The binding site on this bacterial DUF1566 domain-containing protein posed a mixed chemical problem. Its strands and loops presented aromatic rings among asparagines and acidic side chains, so a binder had to cover nonpolar surface without stranding polar groups away from water or a partner.

Target sequence: MKNSQWSKLKACMMLFVAAGVMYSCSDDMLPDDLLEIGDAHQGGIIAYILQNGDQGYVANETHGIIAAASDQSTGLVWWNGANTTTGATGTGLGTGQANTTAIVNSQGAGNYAAQLCNDLVLGGYGDWYLPSRDELNKVYENRLIVSSGNVYWSSSEERNDNAWAQSFFVGNPPDLNDKNYGTNDKFTEYYVRAVRSF

Starting nanobody (VHH): QVQLQESGGGLVQAGGSLRLSCAASGRTDNIYYIAWFRQTPGKEREFVAAIYWADDKALYADSVKGRLTISRGNAKNTVSLQMNVLKPDDTAVYYCAAKDELGIFNDHYWGQGTQVTVSS

Structure prediction before any mutation:
């Protein structure tokens, strides 16, 4: 029971602290190390918490990836009607936001995966993006929000006509040697699940 | 596992029309989409249009919107590409391609191609 009261306090993690004065933040947003994958947090569901060795990891701080609680689309193309090189070549954790921006800047306004995530305002947040290849894989590995049998776009471009995607098929769990991901033509319609960093 | 056979290519005057057909055979129960690509000598293969098998939704490259129409054919497991107001720039070998949903990250299955030549 103790934790429910403290989790109602505002996250004052950046506020400190004055130190000898515990302003006693009556703010219910206190962050704590009890955040877990699967928790509702900051407009979505925590899909991954950064671990030591991950890019962006900071000791004694909790950072990670929040996935939207539902899909933004069940079928949307990556391209905007023509194959062009967008420069969204990041594949690692922490690269999805920059990729999403690069795609939108290159392709312009249209009805496609990166634009949908870039325009999303959800839970009071507007910093949603299309996950990079490796960020999408973290969502897959912690798929408490799995849409069975679905294939999802990432923001990672492979070529002017291909981008990375990953299958979340039920009954196709990854093994040590399996790849449930690859590249496909940008005109292909796949599911879209926005994420954000925290 | 999927075999594709194109037909309907030929020579046509600019402004004319052709209808291409693609017949799929073999293991067709897991087709995700059928697409048309085209290729001119010295250039990379270019996407033209696709039709999704589950709901018959059609997609087009911007370069062909309004002139070409992809649809399911009258015979089962066939796809049609109606080509109207043809221009010399539409001259190419047209390939039918299939994507299998069980091997979504594998290459397409490809037909042998059919030549379309548009004379001015």
């Amino acid at each position: 029971m103790k934790n429910s009261q403290w989790s109602k306090l505002k996250a004052c993690m950046m506020l400190f602290v004055a130190a000898g004065v515990m302003y006693s933040c009556s703010d219910d947003m206190l962050p704590d190390d009890l955040l877990e994958i699967g928790d509702a947090h900051q407009g979505g569901i925590i899909a991954y918490i950064l671990q030591n060795g991950d890019q962006g990891y900071v000791a004694n701080e909790t950072h990670g990836i929040i996935a939207a609680a539902s899909d933004q689309s069940t079928g949307l193309v990556w391209w905007n009607g023509a194959n062009t090189t967008t420069g969204a070549t990041g594949t690692g954790l922490g690269t999805g936001q920059a990729n999403t921006t690069a795609i939108v800047n290159s392709q312009g306004a249209g009805n496609y995966a990166a634009q949908l995530c870039n325009d999303l305002v959800l839970g009071g947040y507007g910093d949603w993006y299309l996950p990079s290849r490796d960020e999408l894989n973290k969502v897959y590995e912690n798929r408490l929000i799995v849409s069975s049998g679905n294939v999802y776009w990432s923001s990672s471009e492979e070529r002017n006509d291909n981008a990375w995607a990953q299958s979340f098929f039920v009954g196709n769990p990854p093994d040590l040697n399996d790849k449930n991901y690859g590249t496909n033509d940008k005109f292909t319609e796949y599911y879209v699940r926005a994420v954000r960093s925290f | 596992q999927v075999q594709l056979q194109e037909s309907g290519g030929g020579l046509v005057q600019a402004g004319g029309s052709l209808r291409l057909s693609c017949a799929a055979s073999g293991r067709t129960d897991n087709i995700y989409y059928i697409a048309w690509f085209r290729q001119t000598p010295g250039k990379e293969r270019e996407f033209v249009a696709a039709i999704y098998w589950a709901d018959d939704k059609a997609l087009y490259a911007d370069s062909v919107k309004g002139r070409l129409t992809i649809s399911r054919g009258n015979a089962k497991n066939t796809v049609s590409l109606q080509m109207n107001v043809l221009k010399p720039d539409d001259t190419a070998v047209y390939y039918c391609a299939a994507k299998d949903e069980l091997g979504i990250f594998n290459d397409h299955y490809w037909g042998q191609g059919t030549q379309v030549t548009v004379s001015s």

Every structure and every verdict on binding came from computation, not measurement. Residues were numbered sequentially along each chain, without an antibody scheme.

In the starting design, the first lead, binder residues Y33, F37, F47 and A50 surrounded target F187. Binder Y32, Y52 and K57 engaged target E189, binder H108 hydrogen-bonded to target D185, and F105 in CDR3 lay across the target's strands.

## Mutant 1: Y33V

The Y33V mutant's predicted grip on the target was far looser than before. The CDR1 tyrosine had rested against target F187, and with valine the binder could not be placed reliably. This starting arrangement may have depended on the ring's reach.

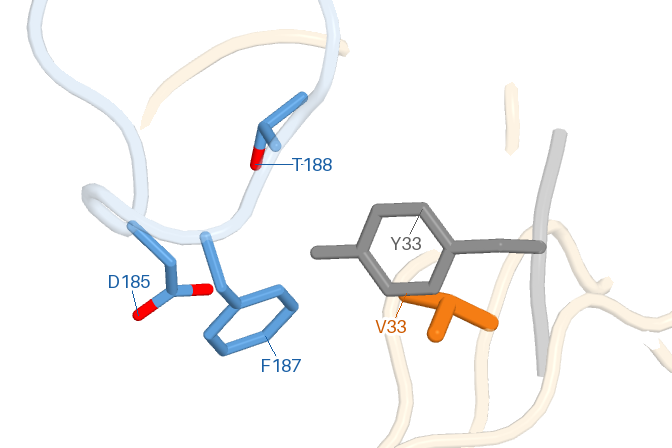
Y33V, with the old side chain in gray, the new one in orange, and target D185, F187 and T188 in blue. Here and below, any dashes link polar atoms that lie close in one sampled model; some don't hold up in repeat predictions, and the text doesn't count them.

## Mutant 2: N30G/Y33D/D56G

If tested, N30G/Y33D/D56G was expected to come out far behind the current lead. Of the three binder residues, only Y33 had made a steady contact, with target F187, and the mutant had no dependable pose. A charge beside that ring or glycine flexibility in CDR1 and CDR2 could have been responsible.

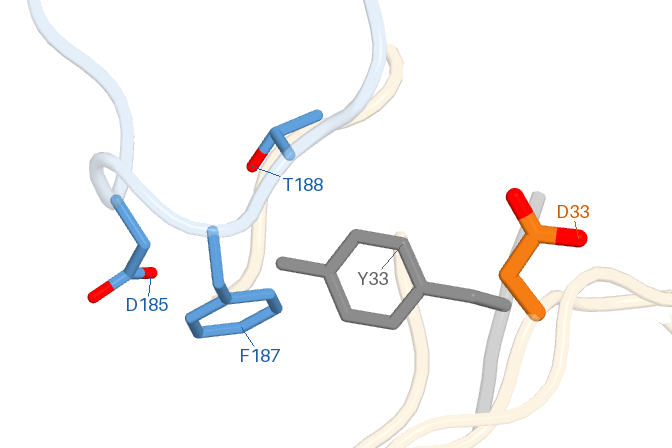
Y33D laid onto the earlier design's pose, near target D185, F187 and T188.

## Mutant 3: K99R

With K99R introduced, computed affinity fell sharply. The CDR3 lysine had only grazed target N184, yet arginine left the complex without a clear geometry. Charge was conserved, so the bulkier guanidinium group may have fitted poorly; the faint contact itself explained little.

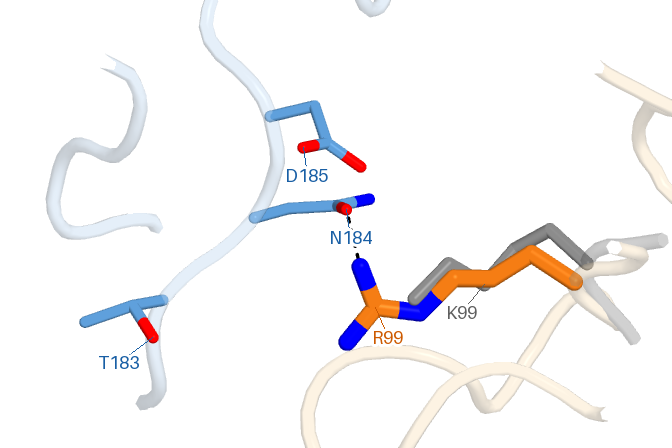
K99R beside target T183, N184 and D185.

## Mutant 4: Y33M/Y52H/F105V

Against the current lead, Y33M/Y52H/F105V was predicted to be far worse. Binder Y33 had covered target F187, Y52 had hydrogen-bonded to the backbone of target F187 and E189, and F105 had lain against target residues including A165 and Y181. No convincing complex remained, and with all three CDRs altered, no single substitution could be blamed.

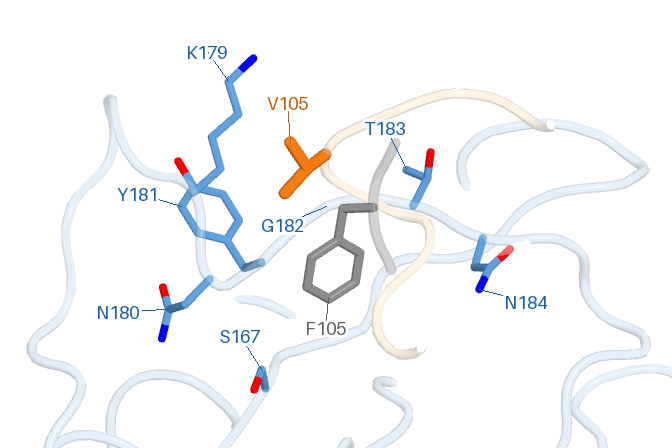
F105V near target S167, N180, Y181, G182 and N184.

## Mutant 5: Y52Q

The Y52Q mutant was predicted to bind better, and it became the current lead. In CDR2, glutamine gave up the tyrosine's hydrogen bonds to the backbone of target F187 and E189 and merely brushed E189. The binder shifted: its Y33 gained a hydrogen bond to target N184, and its L102 met target V151 and made a backbone hydrogen bond with target Y190.

Meanwhile, binder Y32 lost its bond to target E189, and binder F105 left target A165 and Q166. The benefit probably came from the repositioning, since glutamine itself touched so little.

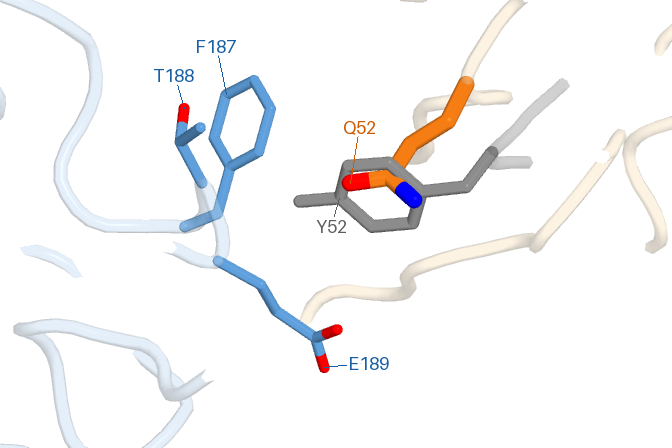
Y52Q beside target F187, T188 and E189.

## Mutant 6: D56G

The binder bearing D56G was modelled as engaging the target far less tightly than the current lead. Neither residue at this CDR2 position made a lasting contact, yet binder L102 lost target V151 and Y190, and binder G103 lost its backbone hydrogen bond to target N184. A more flexible CDR2 might have disturbed CDR3 indirectly.

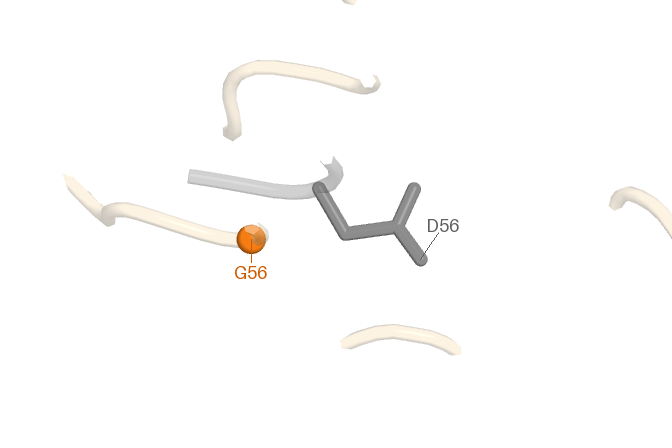
D56G, with no target residue close enough to be drawn.

## Mutant 7: A50M/L59H/K99Y

The computed grip of A50M/L59H/K99Y was much looser than the current lead's. In CDR2, A50 and L59 had both touched target F187, while K99 in CDR3 skimmed target T183, N184 and D185. The mutant had no reliable placement. Crowding by larger side chains was plausible, though their effects could not be separated.

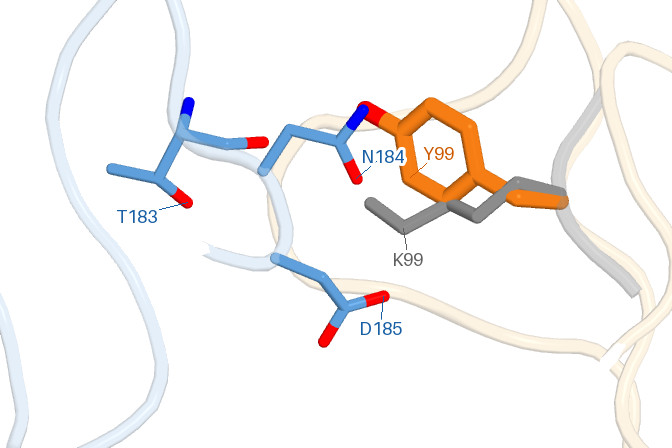
K99Y laid onto the earlier design's pose, near target T183, N184 and D185.

## Mutant 8: L59E

In a test, L59E was expected to finish far behind the current lead. The binder's leucine had leaned on target F187 and E189, and glutamate yielded no trustworthy complex. A carboxylate probably suited neither neighbour, offering poor cover to the ring and repelling the acid.

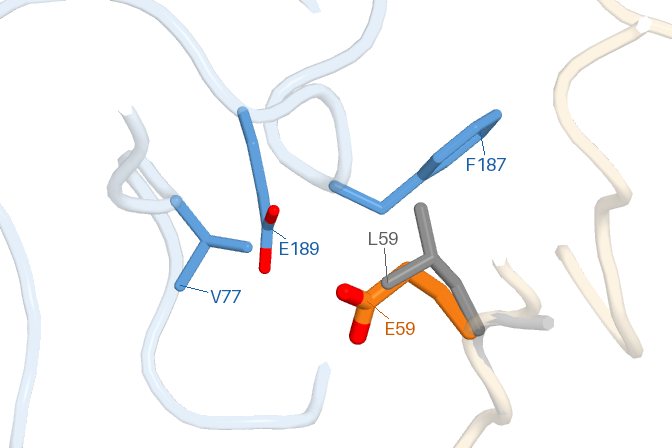
L59E laid onto the earlier design's pose, near target V77, F187 and E189.

## Mutant 9: Y32K/Q52N/H108N

With Y32K/Q52N/H108N introduced, predicted affinity dropped steeply. Binder position 32 lost target Y190 and position 52 lost its light touch on target E189, although N108 kept the hydrogen bond to target D185. The binder moved, gaining framework contacts with target N160 but losing its K57 salt bridge to target E189 and its Y33 bond to target N184. Those losses may have outweighed the gains.

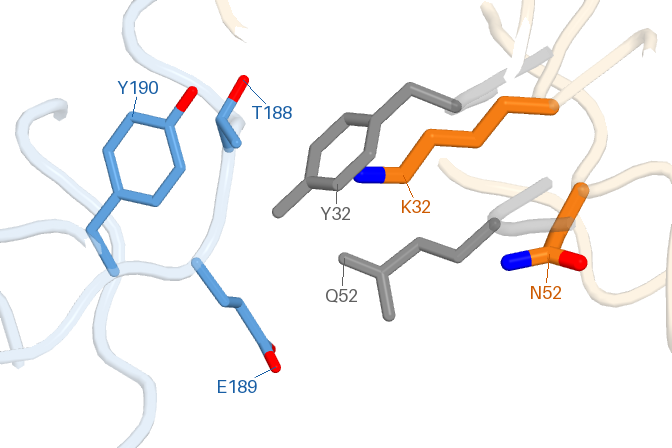
Y32K and Q52N near target T188, E189 and Y190.

## Mutant 10: F105W

Compared with the current lead, F105W was computed to be far worse. The CDR3 phenylalanine had sat against target S167 and N180, whereas tryptophan left the binding geometry unresolved. Aromatic character alone seemed insufficient, perhaps because the indole was too large.

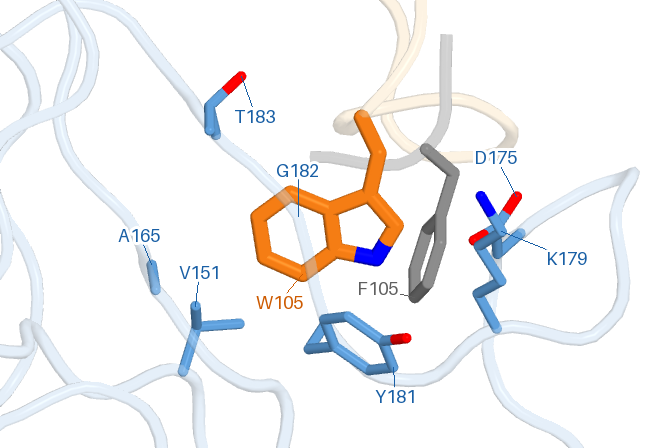
F105W among target V151, A165, Y181 and G182.

## Mutant 11: H108K

The H108K mutant was predicted to bind much worse. The CDR3 histidine had hydrogen-bonded to target D185, but lysine, instead of pairing with that acid, ended up near the positively charged target R159. In the shifted pose, binder I104 gained backbone hydrogen bonds, while binder Y32, Y33 and A50 lost contacts with target Y190, N184 and F187, respectively. Repulsion and the missing bond to D185 probably both contributed.

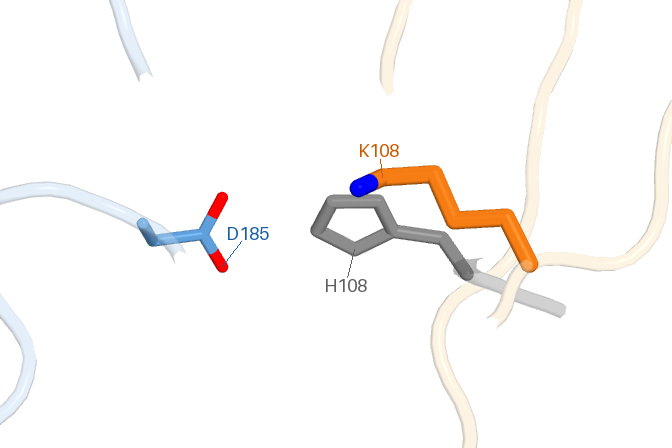
H108K beside target D185.

## Mutant 12: Y33S/L59Y/G103E

The binder bearing Y33S/L59Y/G103E was predicted to engage the target more tightly, and it became the current lead, retaining Y52Q. Binder S33 gave up the tyrosine's contacts with target N184, D185 and F187. Binder Y59 stayed on target F187, and E103 in CDR3 lacked the glycine's backbone bond to target N184.

The pose changed, bringing framework F37 against target D161 and giving framework R45 a backbone hydrogen bond with target N160, despite the nearby like charge of target R159. Binder Y32 and L102 lost their packing. Greater use of the framework may have repaid these losses, but no substitution could be credited alone.

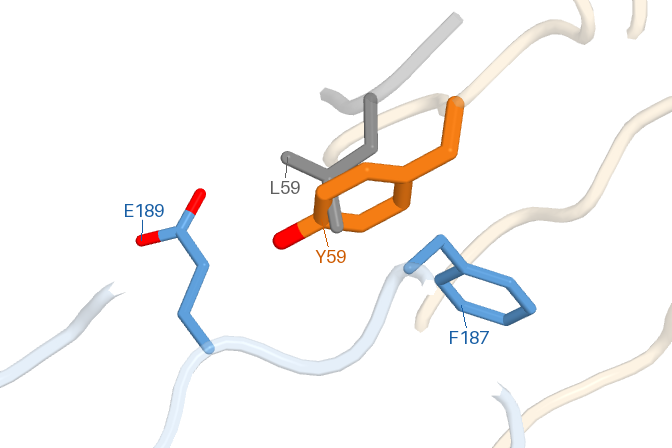
L59Y beside target F187 and E189.

## Mutant 13: Y32D

The modelled grip of the Y32D mutant was far looser than before. The CDR1 tyrosine had only skimmed target T188, aspartate made no persistent contact, and binder Y59 gained contact with target E189. These contacts did not explain the loss, though extra negative charge near an acidic target loop might have mattered.

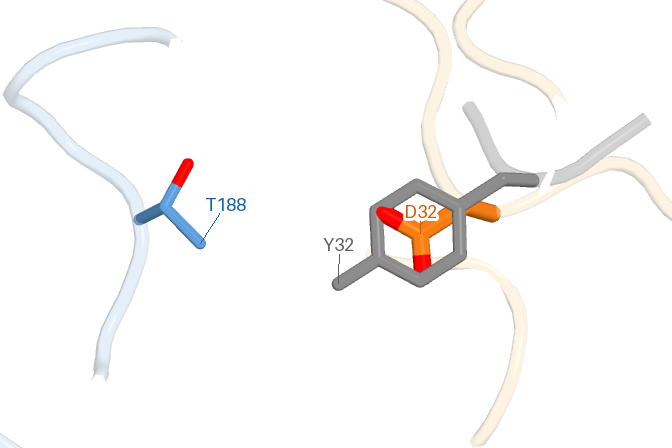
Y32D near target T188.

## Mutant 14: F105H

If tested, F105H was expected to trail the current lead by a wide margin. The binder's phenylalanine had nestled among target V151, A165, Q166, S167, N180, Y181 and G182. Histidine offered just a hydrogen bond to N180, and binder I104 moved onto part of the vacated surface as the pose shifted. A smaller, polar ring apparently could not replace such broad packing.

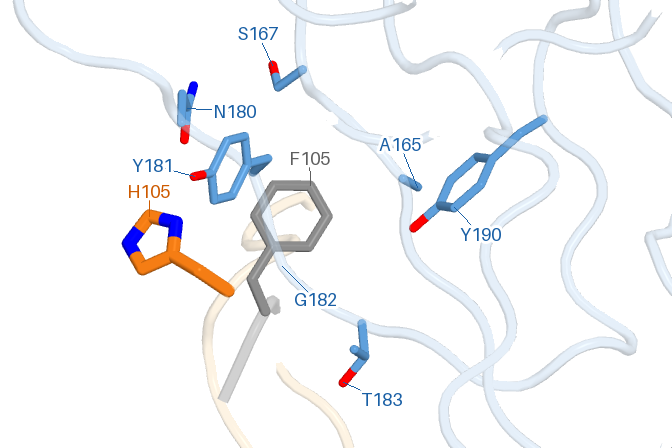
F105H among target A165, S167, N180, Y181 and G182.

## Mutant 15: I104F

With I104F introduced, predicted affinity fell. The CDR3 isoleucine had lightly touched target T183, N184 and Y190, whereas phenylalanine pressed against N184 and Y190. Closer packing thus accompanied a poorer result, which the contacts left unexplained.

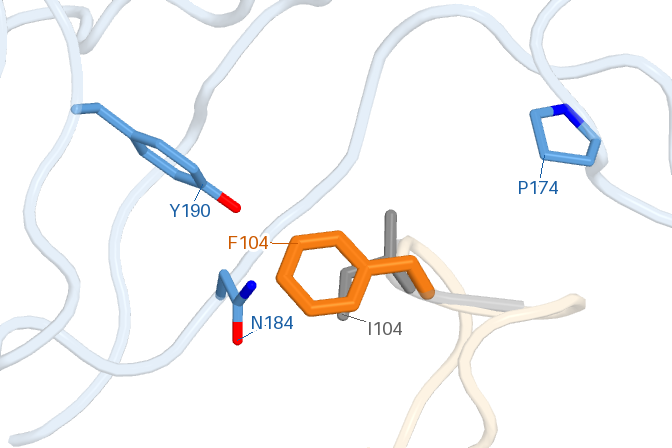
I104F near target P174, N184 and Y190.

## Mutant 16: Y32T/K57N/Y59I

Y32T/K57N/Y59I was computed to be about equivalent to the current lead, which stayed in place. Binder T32 and N57 made no steady contacts, so the salt bridge to target E189 disappeared, while binder I59 touched both target W79 and F187. New hydrogen bonds from binder E44 to the backbone of target N160, and from binder K99 to target N184, may have helped compensate.

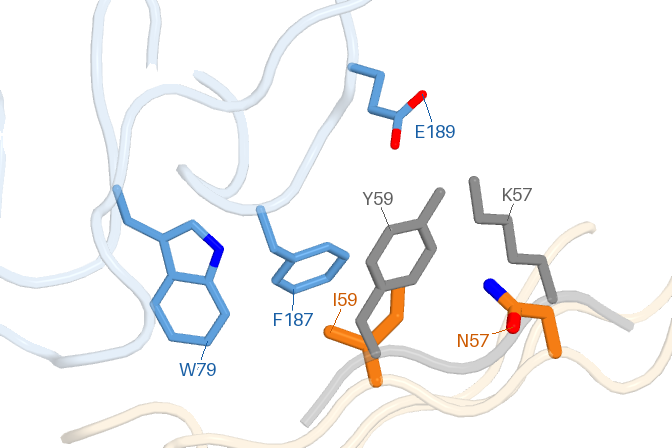
Y59I and K57N near target W79, F187 and E189.

## Mutant 17: Y59K/K99N/N106D

The Y59K/K99N/N106D mutant was predicted to bind far worse. Binder Y59 had covered target F187, binder K99 had brushed target T183 to D185, and N106 in CDR3 had no regular partner. No credible pose emerged. Charge beside F187 and loss of K99 both echoed earlier setbacks, but neither was isolated here.

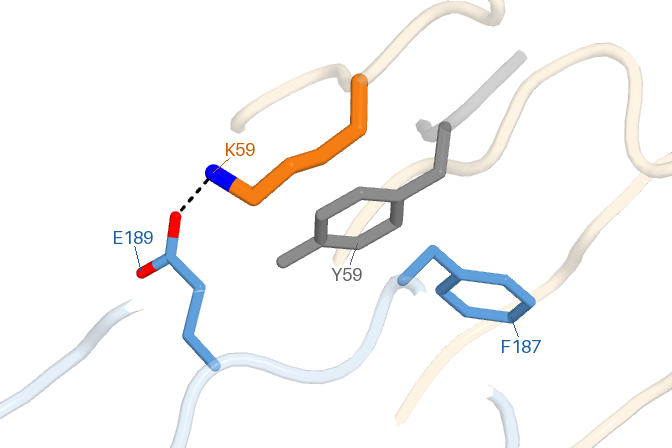
Y59K beside target F187 and E189.

## Mutant 18: Y59L/I104F/N106D

The binder bearing Y59L/I104F/N106D was expected to engage the target far less tightly than the current lead. Binder L59 still touched target F187, F104 in CDR3 reached target P174, and binder D106 found no partner, while framework F37 lost target D161. I104F alone had cost less, suggesting that one or both companions added to the damage.

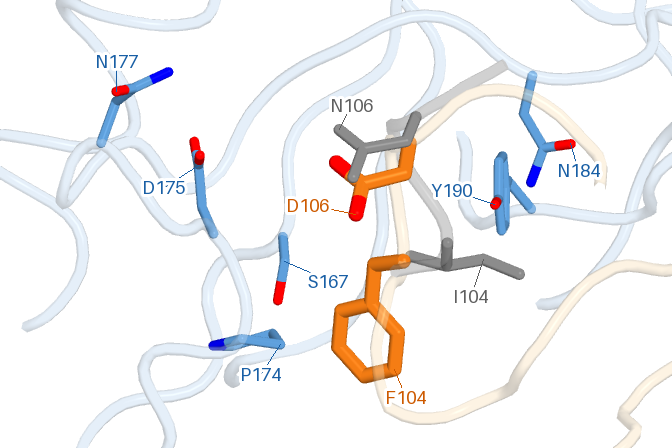
I104F and N106D near target S167, P174, D175, N184 and Y190.

## What the predictions favored

The best design was mutant 12, which carried Y33S/Y52Q/L59Y/G103E relative to the start and was predicted to bind far better than it, with a confidently modelled interface.

Final sequence: QVQLQESGGGLVQAGGSLRLSCAASGRTDNIYSIAWFRQTPGKEREFVAAIQWADDKAYYADSVKGRLTISRGNAKNTVSLQMNVLKPDDTAVYYCAAKDELEIFNDHYWGQGTQVTVSS

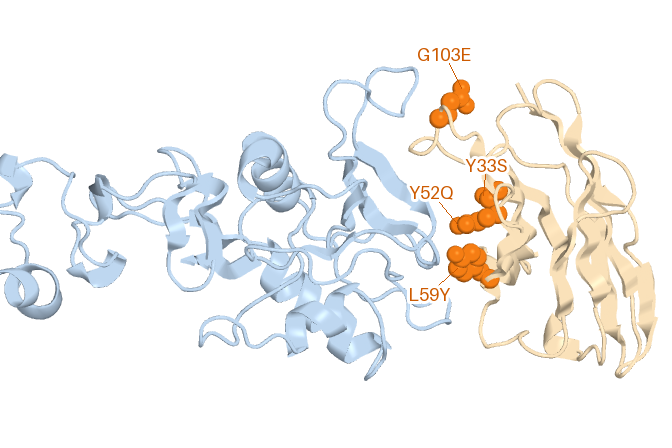
The final complex, with the target in pale blue, the binder in pale orange and the side chains that differ from the start as orange spheres.

The predictions favored phenylalanine at binder position 105, spread over the target surface around A165 and Y181. They also favored uncharged packing around target F187, supplied by binder F47, A50 and Y59; leucine or isoleucine at position 59 served in some backgrounds. Binder H108 provided a hydrogen bond to target D185.

The framework carried much of the remaining interface. Binder F37, E44 and R45 met target N160 and D161, with R45 forming a salt bridge to D161, while binder F47, A61 and D62 met the target loop around W79 and G81. The salt bridge from binder K57 to target E189 appeared dispensable in one combination. Glutamine was preferred to tyrosine at binder position 52, whereas loss of binder Y33 was tolerated only as serine, alongside other substitutions and in a changed pose.

The predictions argued against a larger or more polar ring at binder position 105, charge at 59, aspartate at 32, phenylalanine at 104 and lysine at 108. They also favored keeping binder D56 and K99, although both made little direct contact with the target.